# Reading a minibinder's interface with a bAvd-like protein

The target is a bacterial bAvd-like domain-containing protein, and the sequence here may cover just one domain of it. The binding site is mostly helical, with leucines and aromatic side chains set among charged and polar ones.

Target sequence: MDIQTKTDIIHQKIYDFLLYIYPLLAKYPKFEKFSLQTATRNAILEMLQEVIKWDKTATKSHLYTVDTALQESKELLRLAHDLEYSAMNARHYGESCRKLKEIGVMLGEMIEEVKTRK

The binder is a 66-residue miniprotein that meets this site with two helices.

Starting binder sequence: SEELYEEYAKLRPRAFAVIAAMVAGAFPPDDLIRQYRDLVVQVKEVLRKIRIAKARAKANGEPFNV

Every structure and binding outcome here comes from computation, and none has been measured. Each variant is compared with the current lead, the best design up to that point, beginning with the starting sequence. Mutations are always in the binder.

## Contacts around the target's S35 and D82

The R12→H variant is predicted to bind the target worse than the start. R12, on the binder's first helix, rests against the target's S35. Histidine is shorter and mostly uncharged, so it may lack the reach or charge that suits this spot. The variant cannot be placed reliably on the target, which leaves its new contacts unknown.

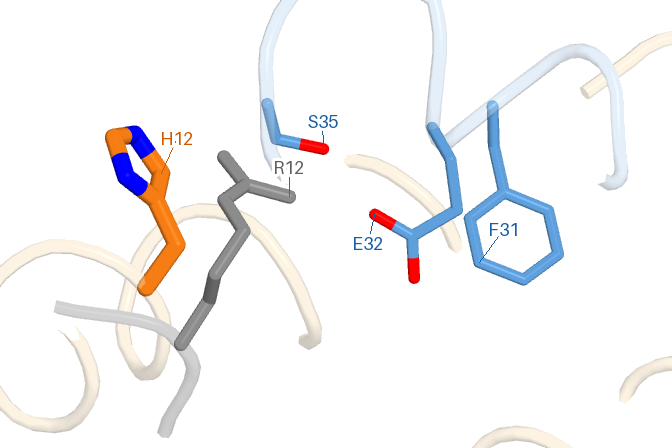
R12→H beside the target's F31, E32 and S35, with the old side chain in gray, the new one in orange and target residues in blue. Here and below, any dashes link polar atoms that lie close in one sampled model; the discussion ignores those that don't recur across predictions.

For V40→L, the affinity prediction is a decline from the current lead. V40, on the second helix, only grazes the target's L79, D82 and L83. The leucine variant has no dependable bound structure, but one possibility is that the larger side chain crowds a space that valine fits.

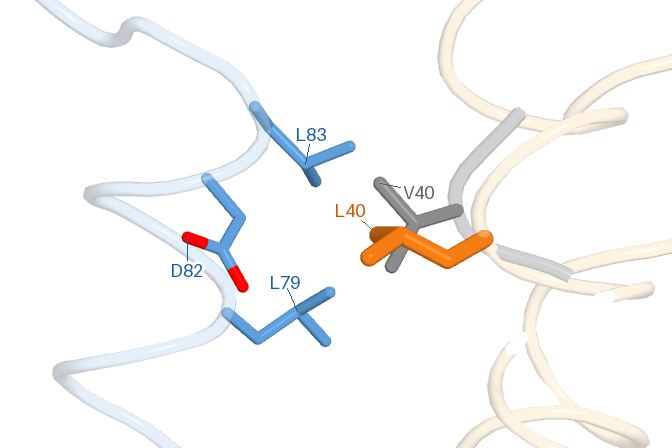
V40→L with the target's L79, D82 and L83.

Y36→F is predicted to leave the binder far less able to bind the target. Y36, also on the second helix, lays its ring against the target's L79 and hydrogen-bonds to D82. Phenylalanine keeps the ring but lacks the hydroxyl. Its placement is uncertain, but so large a drop from so small a change suggests that the hydrogen bond matters.

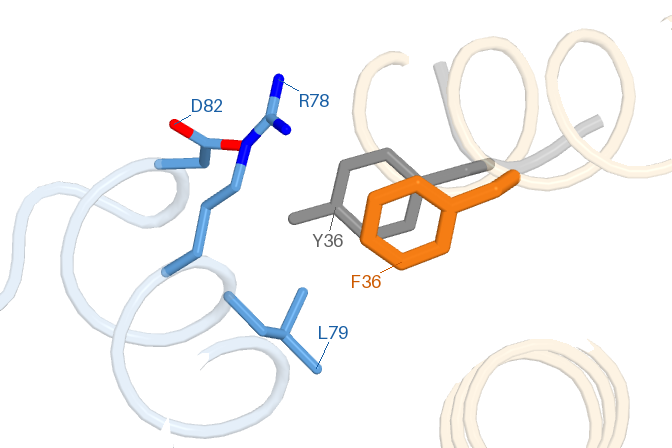
Y36→F with the target's R78, L79 and D82.

## The patch around the target's F31

Given L47→H, the variant is expected to fall short of the current lead in binding. From the second helix, L47 nestles among the target's F31, L83 and Y85. No trustworthy arrangement emerges for histidine, whose polar ring is plausibly a poor match for these largely hydrophobic neighbors.

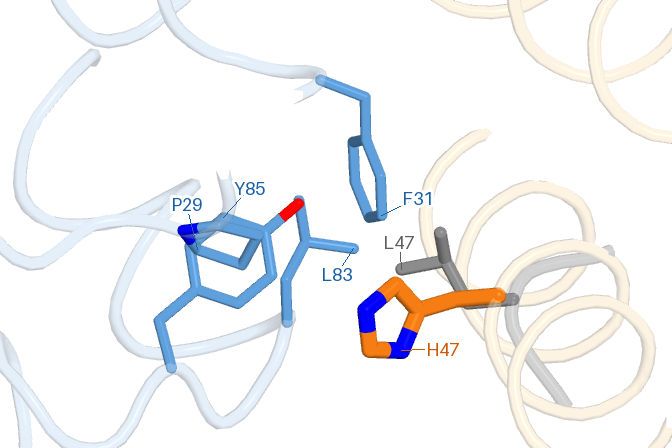
L47→H with the target's P29, F31, L83 and Y85.

Following Y8→V, the complex shows impaired binding in the prediction. Y8, on the first helix, touches the target's F31 and E32 and hydrogen-bonds to the latter. Valine's contacts are unresolved, but it has neither a broad ring nor a hydroxyl, so it probably gives up both roles.

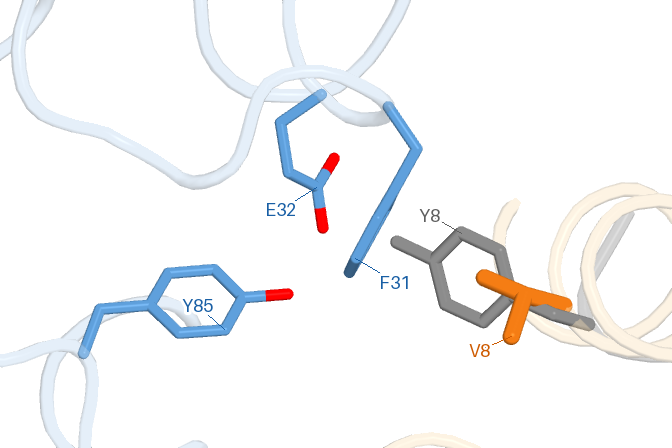
Y8→V with the target's F31, E32 and Y85.

Let's talk about Y8→H. It is predicted to hurt binding. Histidine offers a ring and can form hydrogen bonds, yet this variant also lacks a reliable placement. Taken with valine, it suggests that tyrosine's length helps it touch the target's F31 while bonding to E32.

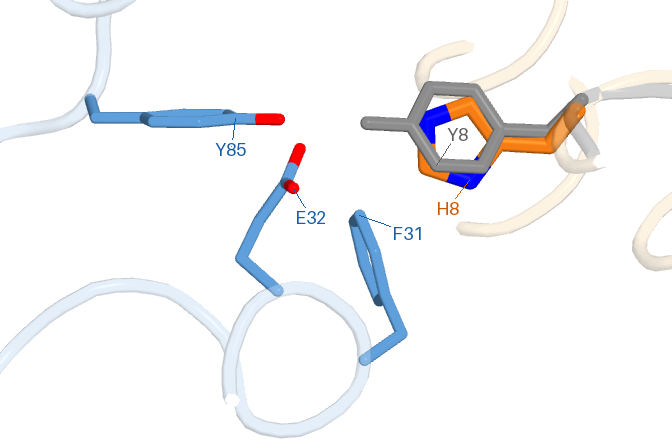
Y8→H, laid onto the earlier design's pose, with the target's F31, E32 and Y85.

## Along the target's helix from T68 to D82

The Y36→D variant binds the target worse in the prediction. Aspartate removes the ring that meets the target's L79 and could bring a negative charge near D82, though its actual position is unclear. Both replacements of Y36 fit a preference for ring and hydroxyl together. The contacts don't explain why phenylalanine suffers the larger drop.

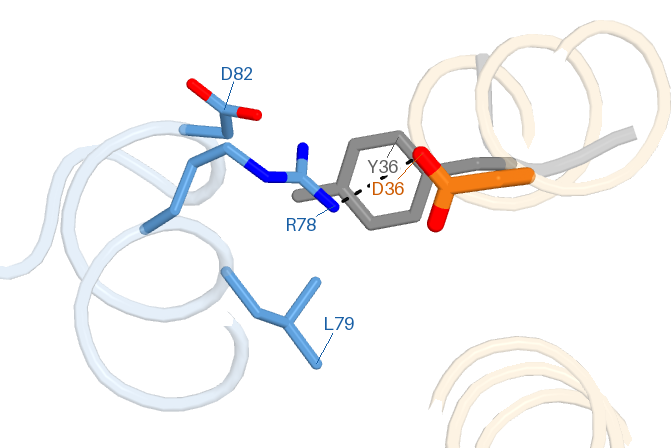
Y36→D with the target's R78, L79 and D82.

For V23→G, computed affinity falls far below the current lead's. V23, on the first helix, sits against the target's Q71 and E72, and the glycine variant yields no convincing complex. Removing the side chain probably costs those contacts, and glycine's flexibility may also loosen the helix.

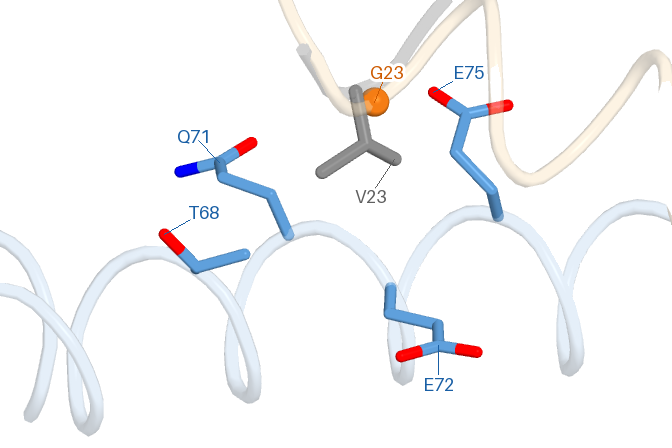
V23→G, laid onto the earlier design's pose, with the target's T68, Q71, E72 and E75.

V23→H is expected to leave the binder much less able to bind. Again the bound arrangement is uncertain, but histidine may be too bulky or polar for valine's place against the target's Q71 and E72. With both a smaller and a larger residue faring badly, the position seems to favor a compact hydrophobic side chain.

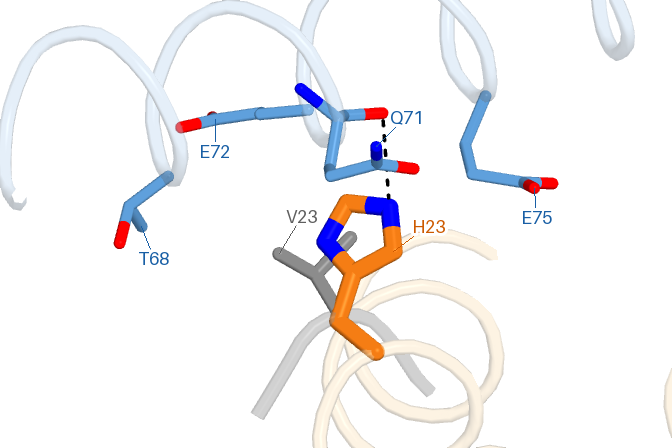
V23→H with the target's T68, Q71, E72 and E75.

Given I33→E, the variant is expected to surpass the current lead in binding by a wide margin. I33, on the second helix, makes no consistent contact with the target, whereas glutamate forms a salt bridge with the target's R78. Elsewhere, the binder's V23 now touches the target's T68, and its Y36 meets R78.

The binder's R37 also comes close to the target's R78, a potentially repulsive pairing. The new negative charge plausibly offsets this while anchoring the helix. This variant replaces the starting design as the current lead, and E33 is carried forward.

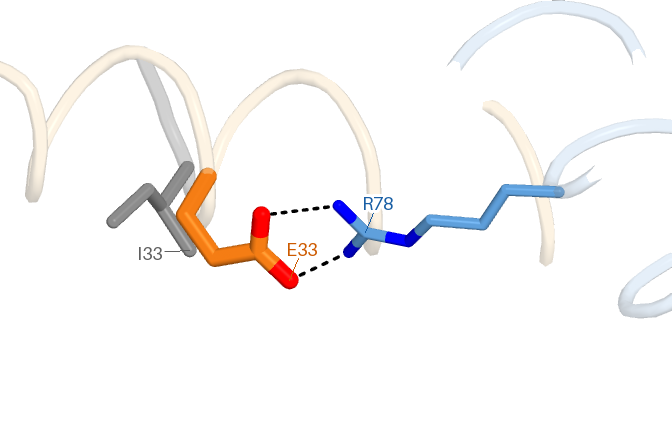
I33→E with the target's R78.

## Around the target's F31, E32 and L83

Following Y8→H, now alongside E33, the modelled complex shows weaker binding than the current lead. Histidine still touches the target's F31 but loses tyrosine's contact and hydrogen bond with E32. A salt bridge between the binder's R37 and the target's D82 also disappears. As the earlier variants suggest, reaching the target's E32 appears to be part of what position 8 contributes.

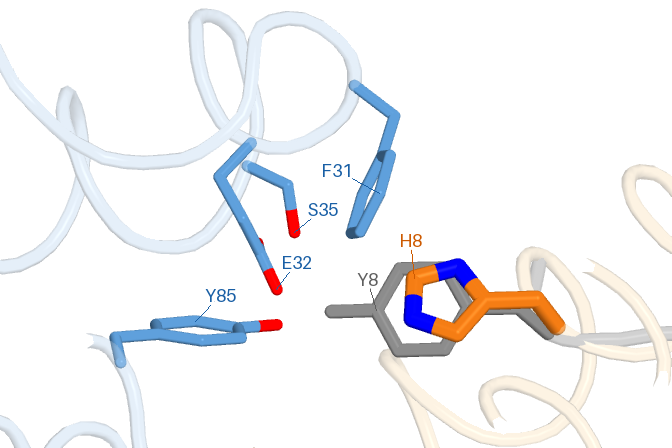
Y8→H with the target's F31, E32, S35 and Y85.

Let's turn to V43→M. It is predicted to help binding. Both valine and methionine lean on the target's L83 from the second helix, and the new contacts appear on the first. The binder's Y8 gains a hydrogen bond to the target's Y85, while its R12 gains a hydrogen bond to the target's F31 backbone and a salt bridge with E32.

The longer, more flexible methionine may let the binder settle so that these polar groups line up. This variant becomes the current lead, carrying both E33 and M43.

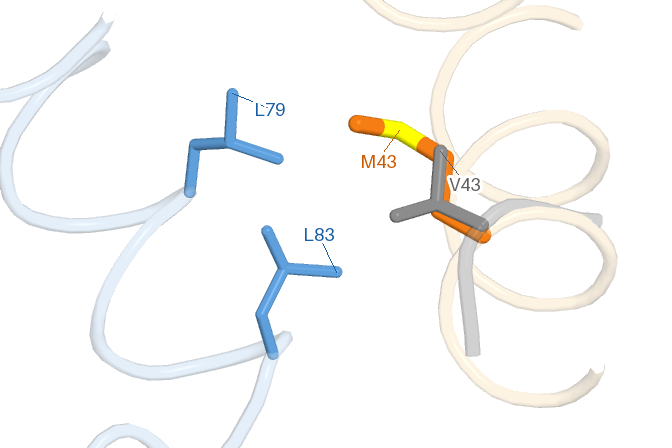
V43→M with the target's L79 and L83.

## The start of the binder's first helix, and its loops

The Y5→F variant is predicted to bind about as well as the current lead. Either ring, early in the first helix, lies against the target's F31. Unlike the binder's Y36, Y5 makes no hydrogen bond to the target, which may be why its hydroxyl is dispensable. The lead keeps tyrosine.

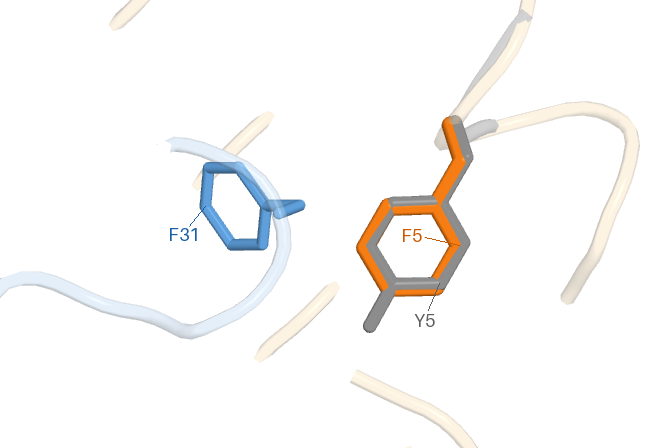
Y5→F with the target's F31.

For V66→D, predicted affinity shows no real departure from the current lead. This loop residue ends the binder chain, and neither valine nor aspartate holds a lasting contact with the target. The added charge apparently finds no partner, and the mutation is not kept.

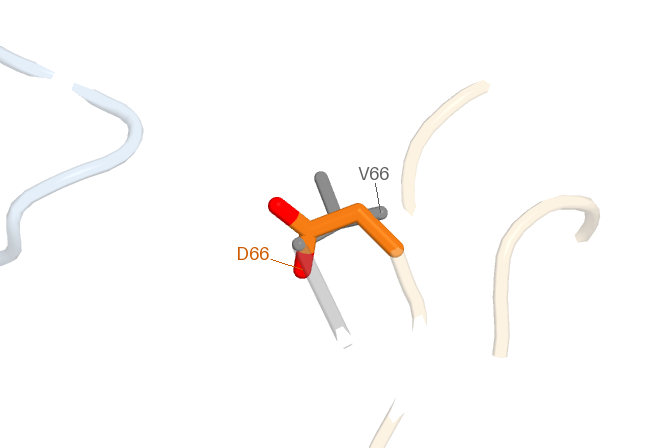
V66→D, with no target residue close enough to be drawn.

F27→G is expected to leave the binder about as able to bind as before. Position 27 lies in a loop and does not consistently engage the target with either residue. That probably explains why losing a whole ring is tolerated. The lead retains F27.

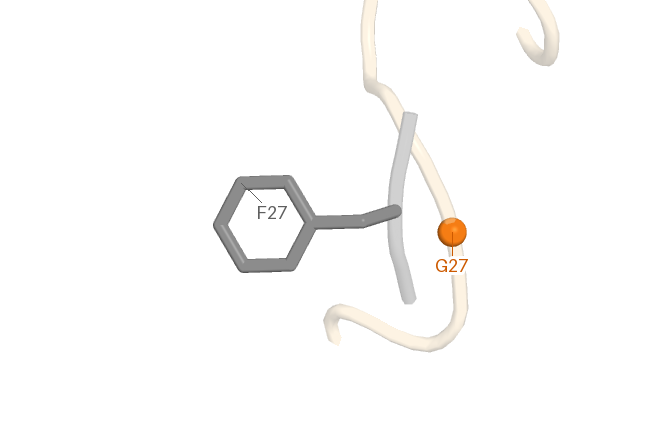
F27→G, with no target residue close enough to be drawn.

Given Y5→H, the variant is expected to roughly equal the current lead in binding. Histidine meets the target's F31, as tyrosine and phenylalanine do, suggesting that any of these rings supplies enough surface. The lead stays unchanged.

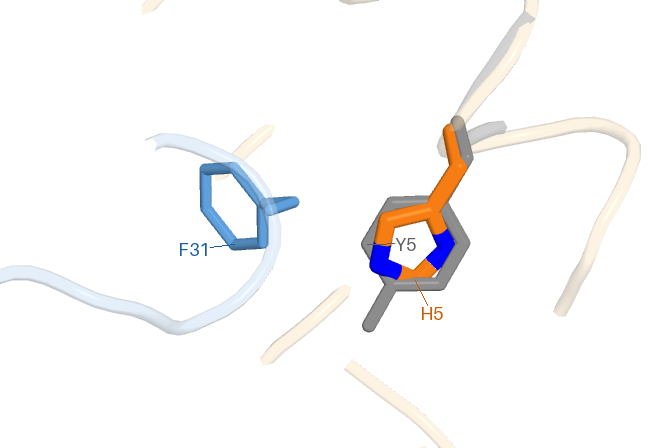
Y5→H with the target's F31.

## The whole interface

The best design overall combines I33→E and V43→M. It is predicted to bind far better than the start, and its interface is modelled with confidence.

Final binder sequence: SEELYEEYAKLRPRAFAVIAAMVAGAFPPDDLERQYRDLVVQMKEVLRKIRIAKARAKANGEPFNV

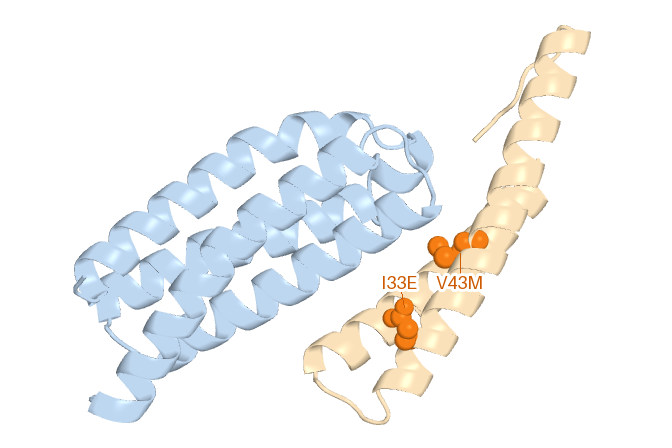
The final complex, with the target in pale blue, the binder in pale orange and the side chains that differ from the start as orange spheres.

The predictions favor a hydrophobic center bordered by well-matched polar groups. On the binder's first helix, F16 touches the target's S35, L36, A39, L76 and L79, while I19 meets E75 and L79, though neither position is varied here. The variants support tyrosine at 8 to reach the target's E32 and Y85, arginine at 12 for its E32 and S35, and compact valine at 23. Position 5 accepts each ring tried.

On the second helix, the predictions favor glutamate at 33 opposite the target's R78, tyrosine at 36 for its L79 and D82, and valine over leucine at 40. Methionine at 43 and leucine at 47 cover the target's L83, while the binder's unvaried K44 pairs with the target's E84.

The changes to avoid, by these predictions, are shortening the side chains at 8 or 12, removing the hydroxyl at 36, putting glycine or histidine at 23, and bringing polar histidine into the hydrophobic contact at 47.